Scientist: The target is the HicB-like antitoxin of toxin-antitoxin system domain-containing protein from Companilactobacillus mishanensis.

Target sequence: MKAVYPVTMIKCDRDYSPYYINIPDFDFSFHAENIVDAMETARQNICKRIMKLNREGKVIPKSNSIIPTTYQSDIITLIDIDTDKYLNLPEKKRFKVMF

Starting antibody Fv, with heavy (HC) and light (LC) chains each numbered sequentially: VH: EVKLEESGGGLVQPGGSMKLSCAASGFDFDFDAMDWVRQSPEKGLEWVAEIEFEFTGYAIHYAESVKGRFTVSRDDSKSSVYLQMNSLRAEDTGIYYCSGGQTRYWGQGTLVTVSA VL: QVVLTQSPGIMSASPGEKVTITCSASSSVLKVYWFQQKPGTSPKLWIYSTSKLMSGVPARFRGSGSGTSYSLTISRMEAEDAATYYCQQNFHRRQTFGGGTKLEIK

In silico complex, binder last:
């Protein structure tokens, strides 16, 4: 499954892990030390959450390219995901190499 | 069914040490940060420590009031989180909860009493 | 650290009254979380992301707010709503909780 989801980032006033990241379609938030880590963490967590929803037979949020214009954020980006790339890793290796 | 179970609380003298444990099940423990939060009549709910997950390098953060005295750790193979508490003070008295799933899940808590 | 100030600290309401509990932040936060706690139990997440009700929370509950000002509203007080309510922020790394509001039934 290939999809895109918007991800918002805002810089906090803390010295470490200064980026607060929000993934609205999955109601998921986390902190990151830099933008590269934030993007990779978002991609991995979106894929993980899609796989969990699929296993549970629940509705997966549709691919969403609409940029939220009312969010207060410093950075807004679209994160592309491909669950087939994630699923093609061996389950043991998938667990070990997840960042 | 999500379950968080804290253990290890009890009575300890000032200056003493204690280790708390939290066993987790029913959610994606390996991909969520875990937190310790304590509750006392004087301070209410107070965040104590956070340990992130493997993908983030297991980053650890402490409240200023416990920094240098407490150590948080996790063992993903046992789906468990630990809090080592050293140099305990009367102000550390309270119910200690572990929480996960972005604060969606809380255990029932374990009481820590620091009293001479 | 961000200080969350809840008001009132204690209040009573008769059945059917509208209840409003406020949470004021010392710095802007993006969202708050509300917890309900009854004696002898752990806090339960009640309202997440400012306005979204957890599963099983009655529709009479509403959360609202932005920036530094947030509220929890009960449109019609019921006896089972008597509890202590806490707001929480985790936008800034060192998450913090409000001091709590004890809501009693008259």
């Amino acid at each position: 499954m290939k999809a895109v989801y918007p991800v918002t980032m805002i810089k906090c006033d803390r010295d470490y892990s200064p980026y607060y990241i929000n993934i609205p379609d999955f109601d998921f938030s986390f902190h990151a030390e830099n933008i590269v880590d934030a993007m990779e963490t978002a991609r991995q967590n979106i894929c993980k959450r899609i796989m969990k929803l699929n296993r549970e037979g629940k509705v997966i949020p549709k691919s969403n390219s609409i940029i939220p214009t009312t969010y207060q954020s410093d950075i807004i980006t679209l994160i592309d995901i491909d669950t087939d790339k994630y699923l093609n890793l061996p389950e043991k290796k998938r667990f070990k190499v997840m960042f | 069914e999500v379950k968080l179970e804290e253990s290890g609380g009890g009575l300890v003298q000032p200056g003493g040490s204690m280790k708390l444990s939290c066993a987790a099940s029913g959610f994606d423990f390996d991909f969520d940060a875990m937190d310790w939060v304590r509750q006392s009549p004087e301070k209410g709910l107070e965040w104590v420590a956070e340990i992130e997950f493997e993908f983030t390098g297991y980053a650890i953060h402490y409240a200023e009031s416990v920094k240098g005295r407490f150590t948080v750790s996790r063992d993903d193979s046992k789906s468990s989180v630990y809090l080592q508490m050293n140099s305990l003070r009367a102000e550390d008295t309270g119910i200690y909860y572990c929480s996960g799933g972005q604060t969606r899940y809380w255990g029932q808590g374990t009481l820590v009493t620091v009293s001479a | 650290q961000v200080v969350l100030t809840q008001s009132p600290g204690i209040m009573s309401a008769s059945p059917g009254e509208k209840v409003t509990i406020t949470c004021s932040a010392s710095s802007s936060v993006l969202k708050v979380y509300w917890f309900q706690q009854k004696p002898g139990t752990s806090p339960k997440l009640w309202i997440y992301s400012t306005s979204k009700l957890m599963s099983g929370v009655p529709a009479r509950f509403r959360g609202s707010g932005s920036g530094t000002s947030y509220s929890l509203t009960i449109s019609r007080m019921e006896a089972e709503d008597a509890a202590t309510y806490y707001c929480q922020q985790n936008f800034h790394r060192r998450q913090t909780f409000g001091g709590g509001t004890k809501l009693e039934i008259k």

Colleague: All structures and binding effects here are computed estimates, which only experiments could confirm.

Scientist: What does LC Tyr48Asp/His92Tyr do, in the framework and CDR-L3 respectively?

Colleague: The start has no reliable pose, so neither old residue has known contacts. The mutant ranks higher and becomes the current lead. LC Tyr92 rests against target Cys12, while LC Asp48 makes no consistent contact. The ring may help seat the loop, but either mutation could be responsible.

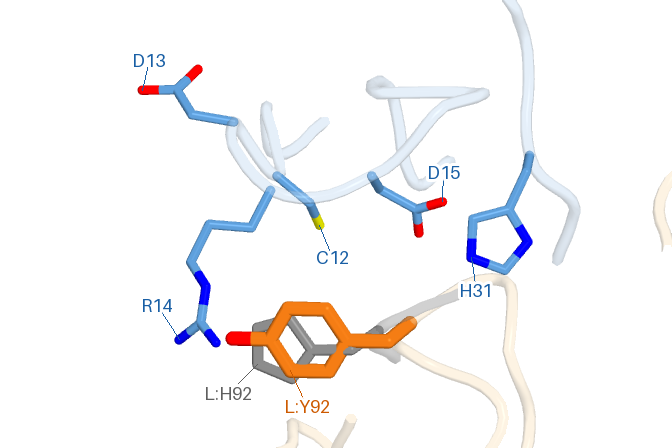
LC His92Tyr near target Cys12, Asp13 and Arg14, with old side chains gray, new ones orange and target residues blue. Throughout, dashed lines are the polar contacts of just the one model drawn; the text counts only contacts that most of the models share.

Scientist: What about LC Arg93Tyr/Arg94Pro, also in CDR-L3?

Colleague: LC Arg93 lies against target Tyr16 and His31 and hydrogen-bonds to Ser17 and, through backbone, His31. LC Arg94 grazes target Tyr16. This pair ranks lower, with no reliable pose. Losing positive charge or stiffening the loop could explain it.

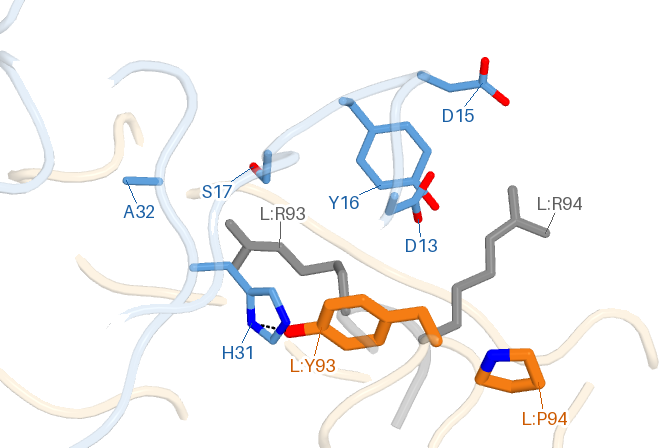
LC Arg93Tyr/Arg94Pro near target Tyr16, Ser17 and His31.

Scientist: And LC Tyr92Ile, replacing the ring against target Cys12?

Colleague: It ranks far higher and takes over as the current lead. LC Ile92 only brushes target Asp13 and Arg14, but the pose shifts. HC Glu50, Glu52 and Gln102 gain contacts with target Tyr16, Ser17 and Phe30, respectively, while some others go, including LC Phe91 against target Ile10. The benefit probably lies in how the whole antibody settles.

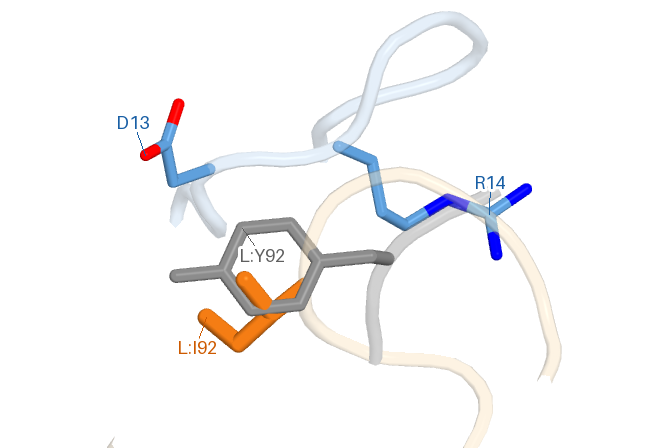
LC Tyr92Ile near target Asp13 and Arg14, with the old binder laid onto the new pose.

Scientist: What happens with LC Leu30Val in CDR-L1?

Colleague: The leucine sits against target Ile10 and Tyr20. The ranking is about the same, so the current lead stays. Valine just reaches target Ile10 and Cys12, and LC Arg94 settles against target Tyr16. Close packing at LC position 30 seems dispensable.

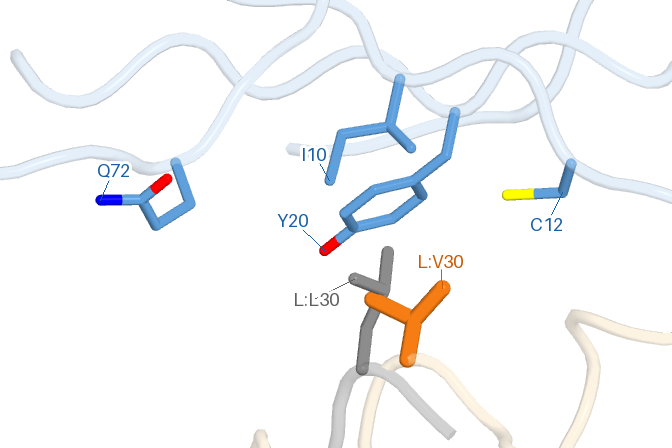
LC Leu30Val near target Ile10, Cys12 and Tyr20.

Scientist: How does LC Ile92Leu fare, given that isoleucine only skims target Asp13 and Arg14?

Colleague: It ranks lower, although leucine packs against target Asp13 and HC Glu54 gains contact with target Phe95. The contacts don't explain this. Perhaps isoleucine's branching near the backbone shapes the loop better.

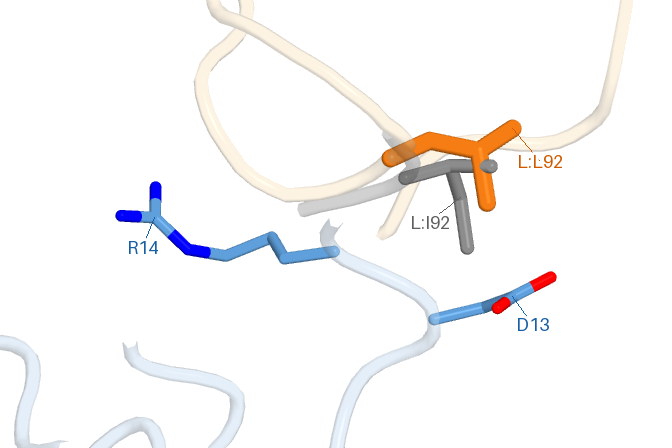
LC Ile92Leu near target Asp13 and Arg14.

Scientist: What about LC Arg93Pro?

Colleague: In the current lead, this arginine forms salt bridges and backbone-to-backbone hydrogen bonds with target Asp13 and Asp15. The mutant ranks far lower and has no dependable pose. Proline lacks both the charge and a backbone NH, so it probably cannot pair with that acidic loop.

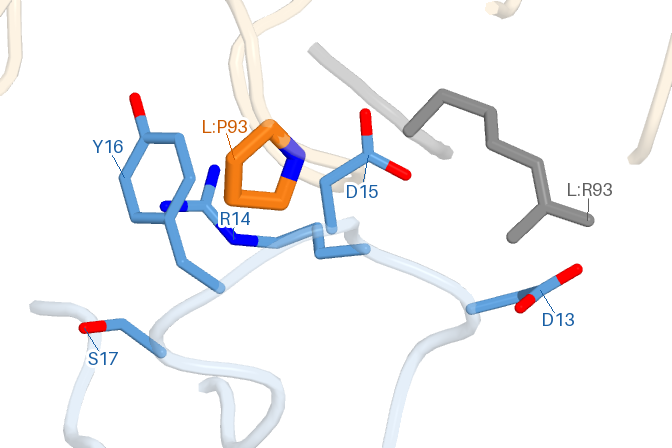
LC Arg93Pro near target Asp13 and Asp15, with the mutant laid onto the earlier pose.

Scientist: And LC Phe91Val, where the CDR-L3 ring nestles against target Cys12, Tyr20 and His31?

Colleague: That ranks far lower. Valine keeps target Tyr20 and makes a backbone hydrogen bond to His31, but the pose moves, and HC contacts with target Tyr16, Phe30 and Phe95 are lost. Valine is probably too short to fill this spot.

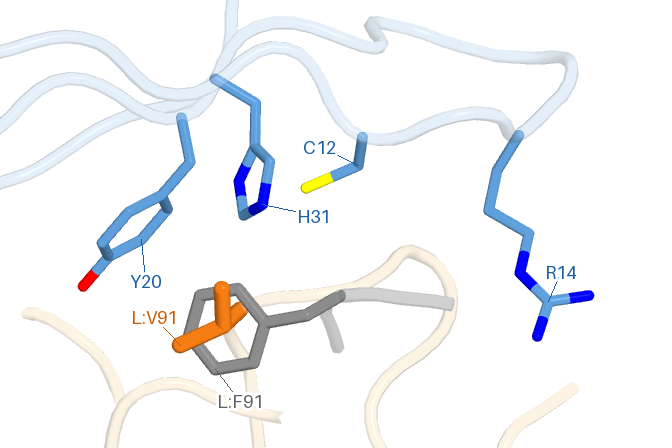
LC Phe91Val near target Cys12, Tyr20 and His31.

Scientist: What comes of HC Asp32Tyr/LC Asn90Asp?

Colleague: HC Asp32, in CDR-H1, has no consistent partner. LC Asn90, in CDR-L3, hydrogen-bonds to target Arg14 and, through backbone, to Arg14 and His31. The ranking hardly moves, and neither mutation is kept. HC Tyr32 meets target Phe28, while LC Asp90 gains a salt bridge to target Arg14 but loses the His31 bond. Gains and losses may cancel.

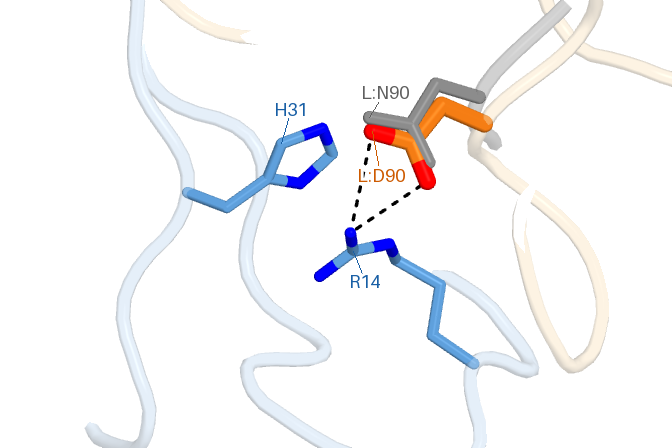
LC Asn90Asp near target Arg14 and His31.

Scientist: How about HC Asp28Arg in CDR-H1?

Colleague: The aspartate packs against target Lys48 and forms a salt bridge with it. Reversing the charge ranks far lower, and no convincing pose remains. Arginine is likely repelled by the target helix bearing Lys48, Arg49 and Lys52.

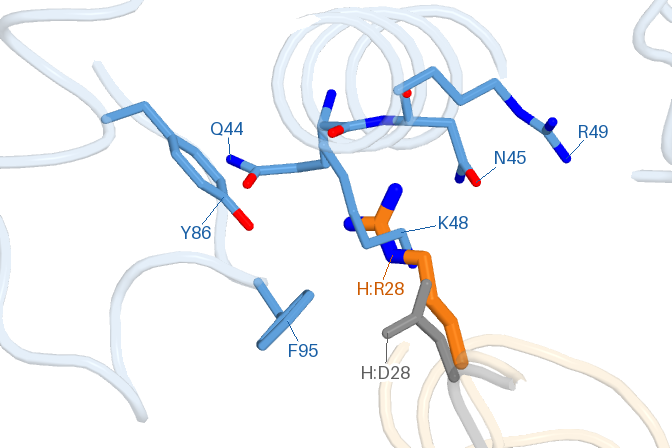
HC Asp28Arg near target Lys48 and Arg49, with the mutant laid onto the earlier pose.

Scientist: What does LC Ile92Tyr/Arg93Tyr give?

Colleague: It replaces the isoleucine grazing target Asp13 and Arg14 and the arginine paired with Asp13 and Asp15. The mutant ranks far lower, without a reliable pose. It undoes the favorable isoleucine and removes the charge together, so both may contribute.

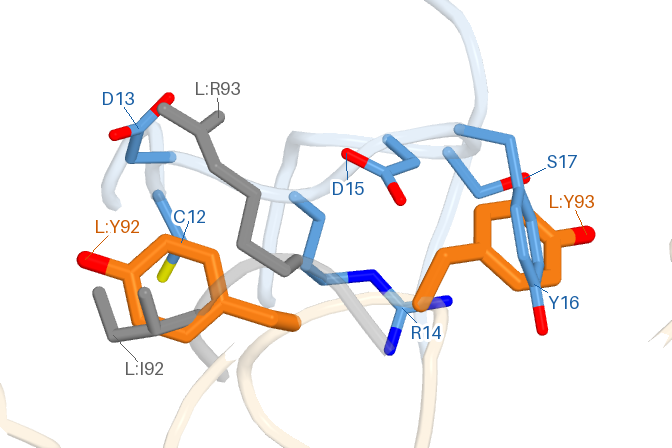
LC Ile92Tyr/Arg93Tyr near target Asp13, Arg14 and Asp15, with the mutant laid onto the earlier pose.

Scientist: And HC Phe31Leu, where the CDR-H1 ring touches target Gln44, Asn45 and Phe95?

Colleague: This one ranks higher and is now the current lead. Leucine lies along target Lys48, Arg49 and Lys52, with a backbone hydrogen bond to Asn45. HC Asp28 and Asp30 gain salt bridges to target Lys52, and HC Asp32 reaches target Phe28, though some packing elsewhere goes. The smaller side chain seems to let the acidic loop fit the basic helix.

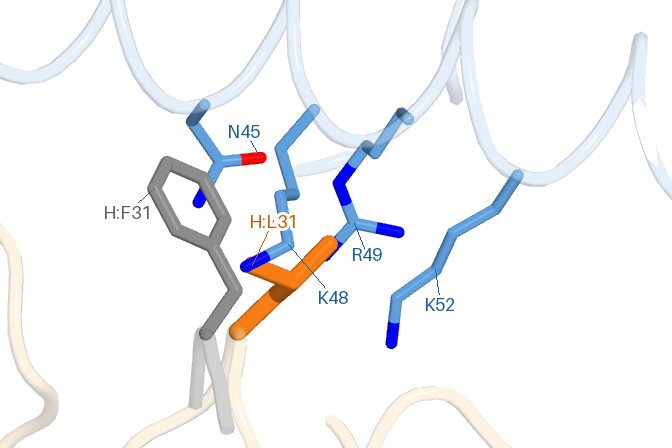
HC Phe31Leu near target Asn45, Lys48, Arg49 and Lys52, with the old binder laid onto the new pose.

Scientist: What if that leucine along the helix changes, as in HC Leu31Tyr?

Colleague: The mutant ranks lower. Tyrosine contacts target Gln44 and Lys48, and the pose shifts. HC Asp28 loses its salt bridge to target Lys52, and HC Asp30 loses those to target Lys48 and Lys52. Like phenylalanine, this ring seems to keep the aspartates from their best positions.

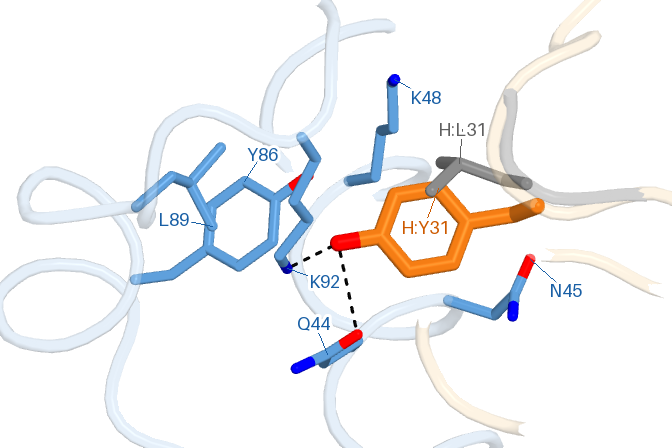
HC Leu31Tyr near target Gln44, Asn45 and Lys48, with the old binder laid onto the new pose.

Scientist: What about HC Asp32Trp?

Colleague: The aspartate now touches target Phe28 and forms a salt bridge with Arg49. Tryptophan ranks lower. It keeps the packing but loses the bridge, and HC Asp30 and Leu31 let go of target Lys52. Tyrosine seemed tolerated in the earlier paired mutant, but there was no bridge to lose then.

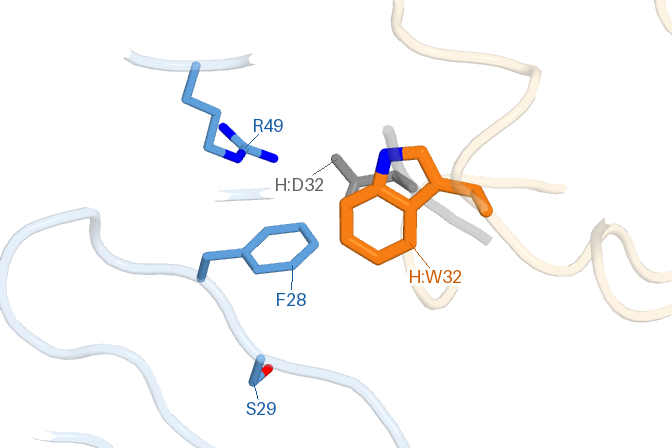
HC Asp32Trp near target Phe28 and Arg49.

Scientist: How does HC Phe55Gly/LC Arg94Pro do?

Colleague: HC Phe55, in CDR-H2, covers target Thr41, Gln44, Asn45 and Lys48. LC Arg94 lies against target Asp15 and Tyr16, with a salt bridge to Asp15. The pair ranks far lower. Glycine retains only a backbone hydrogen bond to target Thr41, and proline just grazes Tyr16. Either the lost packing or the lost charge could account for it.

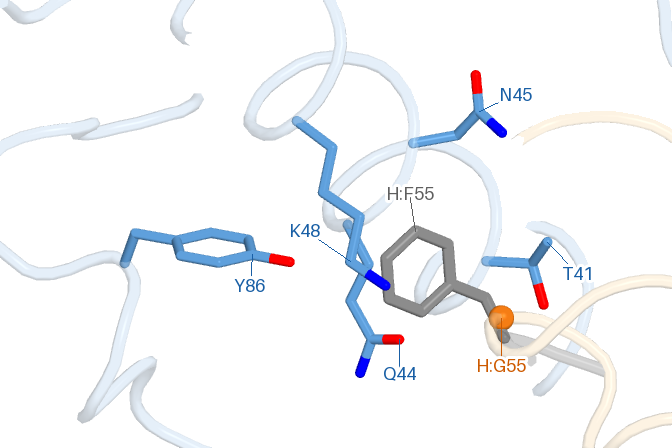
HC Phe55Gly near target Thr41, Gln44, Asn45 and Lys48.

Scientist: And LC Phe91Leu, at the ring against target Cys12, Tyr20 and His31?

Colleague: It ranks about level with the current lead, which stays. Leucine holds target Cys12 and Tyr20 but not His31, and LC Leu30 loses target Tyr20 and Gln72. Given the valine result, hydrophobic reach seems to matter more than aromaticity.

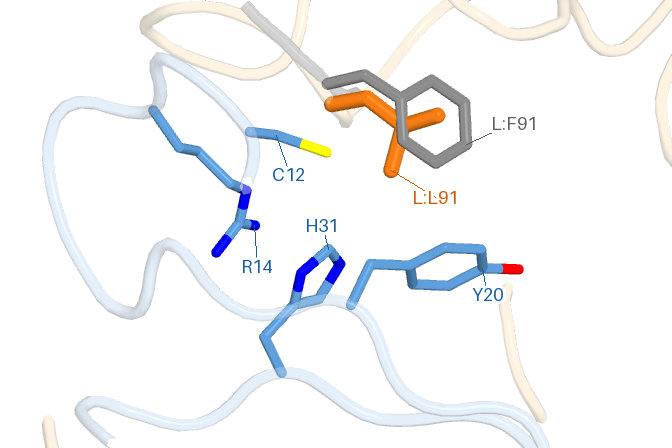
LC Phe91Leu near target Cys12, Tyr20 and His31.

Scientist: What does HC Arg104Phe/LC Arg93Tyr do?

Colleague: HC Arg104, in CDR-H3, forms a salt bridge with target Asp27. LC Arg93 forms one with target Asp13, alongside backbone bonds to Asp13 and Asp15. This mutant ranks lower. HC Phe104 finds no lasting contact, and LC Tyr93 keeps the backbone bonds without the bridge. Some CDR-H1 contacts also disappear. Lost charge pairing is a likely cause, though neither mutation is isolated.

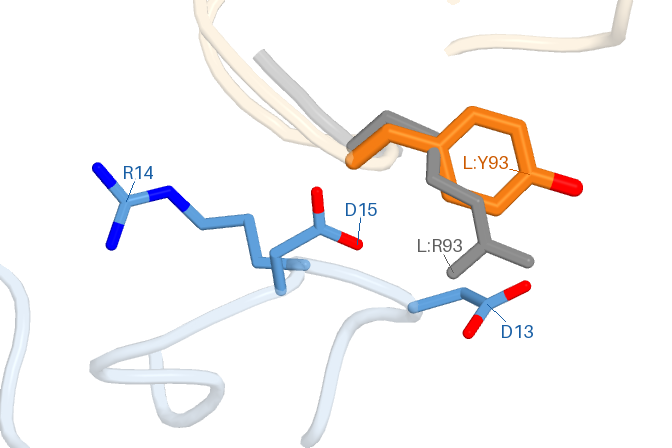
LC Arg93Tyr near target Asp13, Arg14 and Asp15.

Scientist: Which design comes out best overall?

Colleague: The one carrying HC Phe31Leu and LC Tyr48Asp/His92Ile. It ranks far higher than the start and has a confidently predicted interface.

Its sequence is: VH: EVKLEESGGGLVQPGGSMKLSCAASGFDFDLDAMDWVRQSPEKGLEWVAEIEFEFTGYAIHYAESVKGRFTVSRDDSKSSVYLQMNSLRAEDTGIYYCSGGQTRYWGQGTLVTVSA VL: QVVLTQSPGIMSASPGEKVTITCSASSSVLKVYWFQQKPGTSPKLWIDSTSKLMSGVPARFRGSGSGTSYSLTISRMEAEDAATYYCQQNFIRRQTFGGGTKLEIK

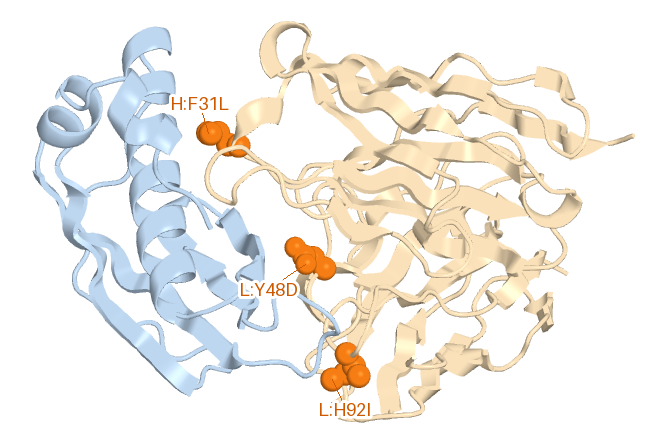
The whole final complex, with the target pale blue, the binder pale orange and side chains that differ from the start as orange spheres.

Scientist: So what does this target want from a binder?

Colleague: The predictions favor matching charges on two patches. Aspartates at HC 28, 30 and 32 face target Lys48, Arg49 and Lys52, with leucine at HC 31 between them. Arginines at LC 93 and 94 face target Asp13 and Asp15, with LC 93 also pairing through its backbone. HC Arg104 adds a bridge to target Asp27.

For packing, they favor phenylalanine or leucine at LC 91 against target Cys12 and Tyr20, and isoleucine at LC 92. HC Phe53 against target Phe28 and Phe30, and HC Phe55 along the helix, look worth keeping, though neither is tested alone.

They disfavor positive charge at HC 28, rings at HC 31, tryptophan at HC 32, valine at LC 91, leucine or tyrosine at LC 92, and proline at LC 93.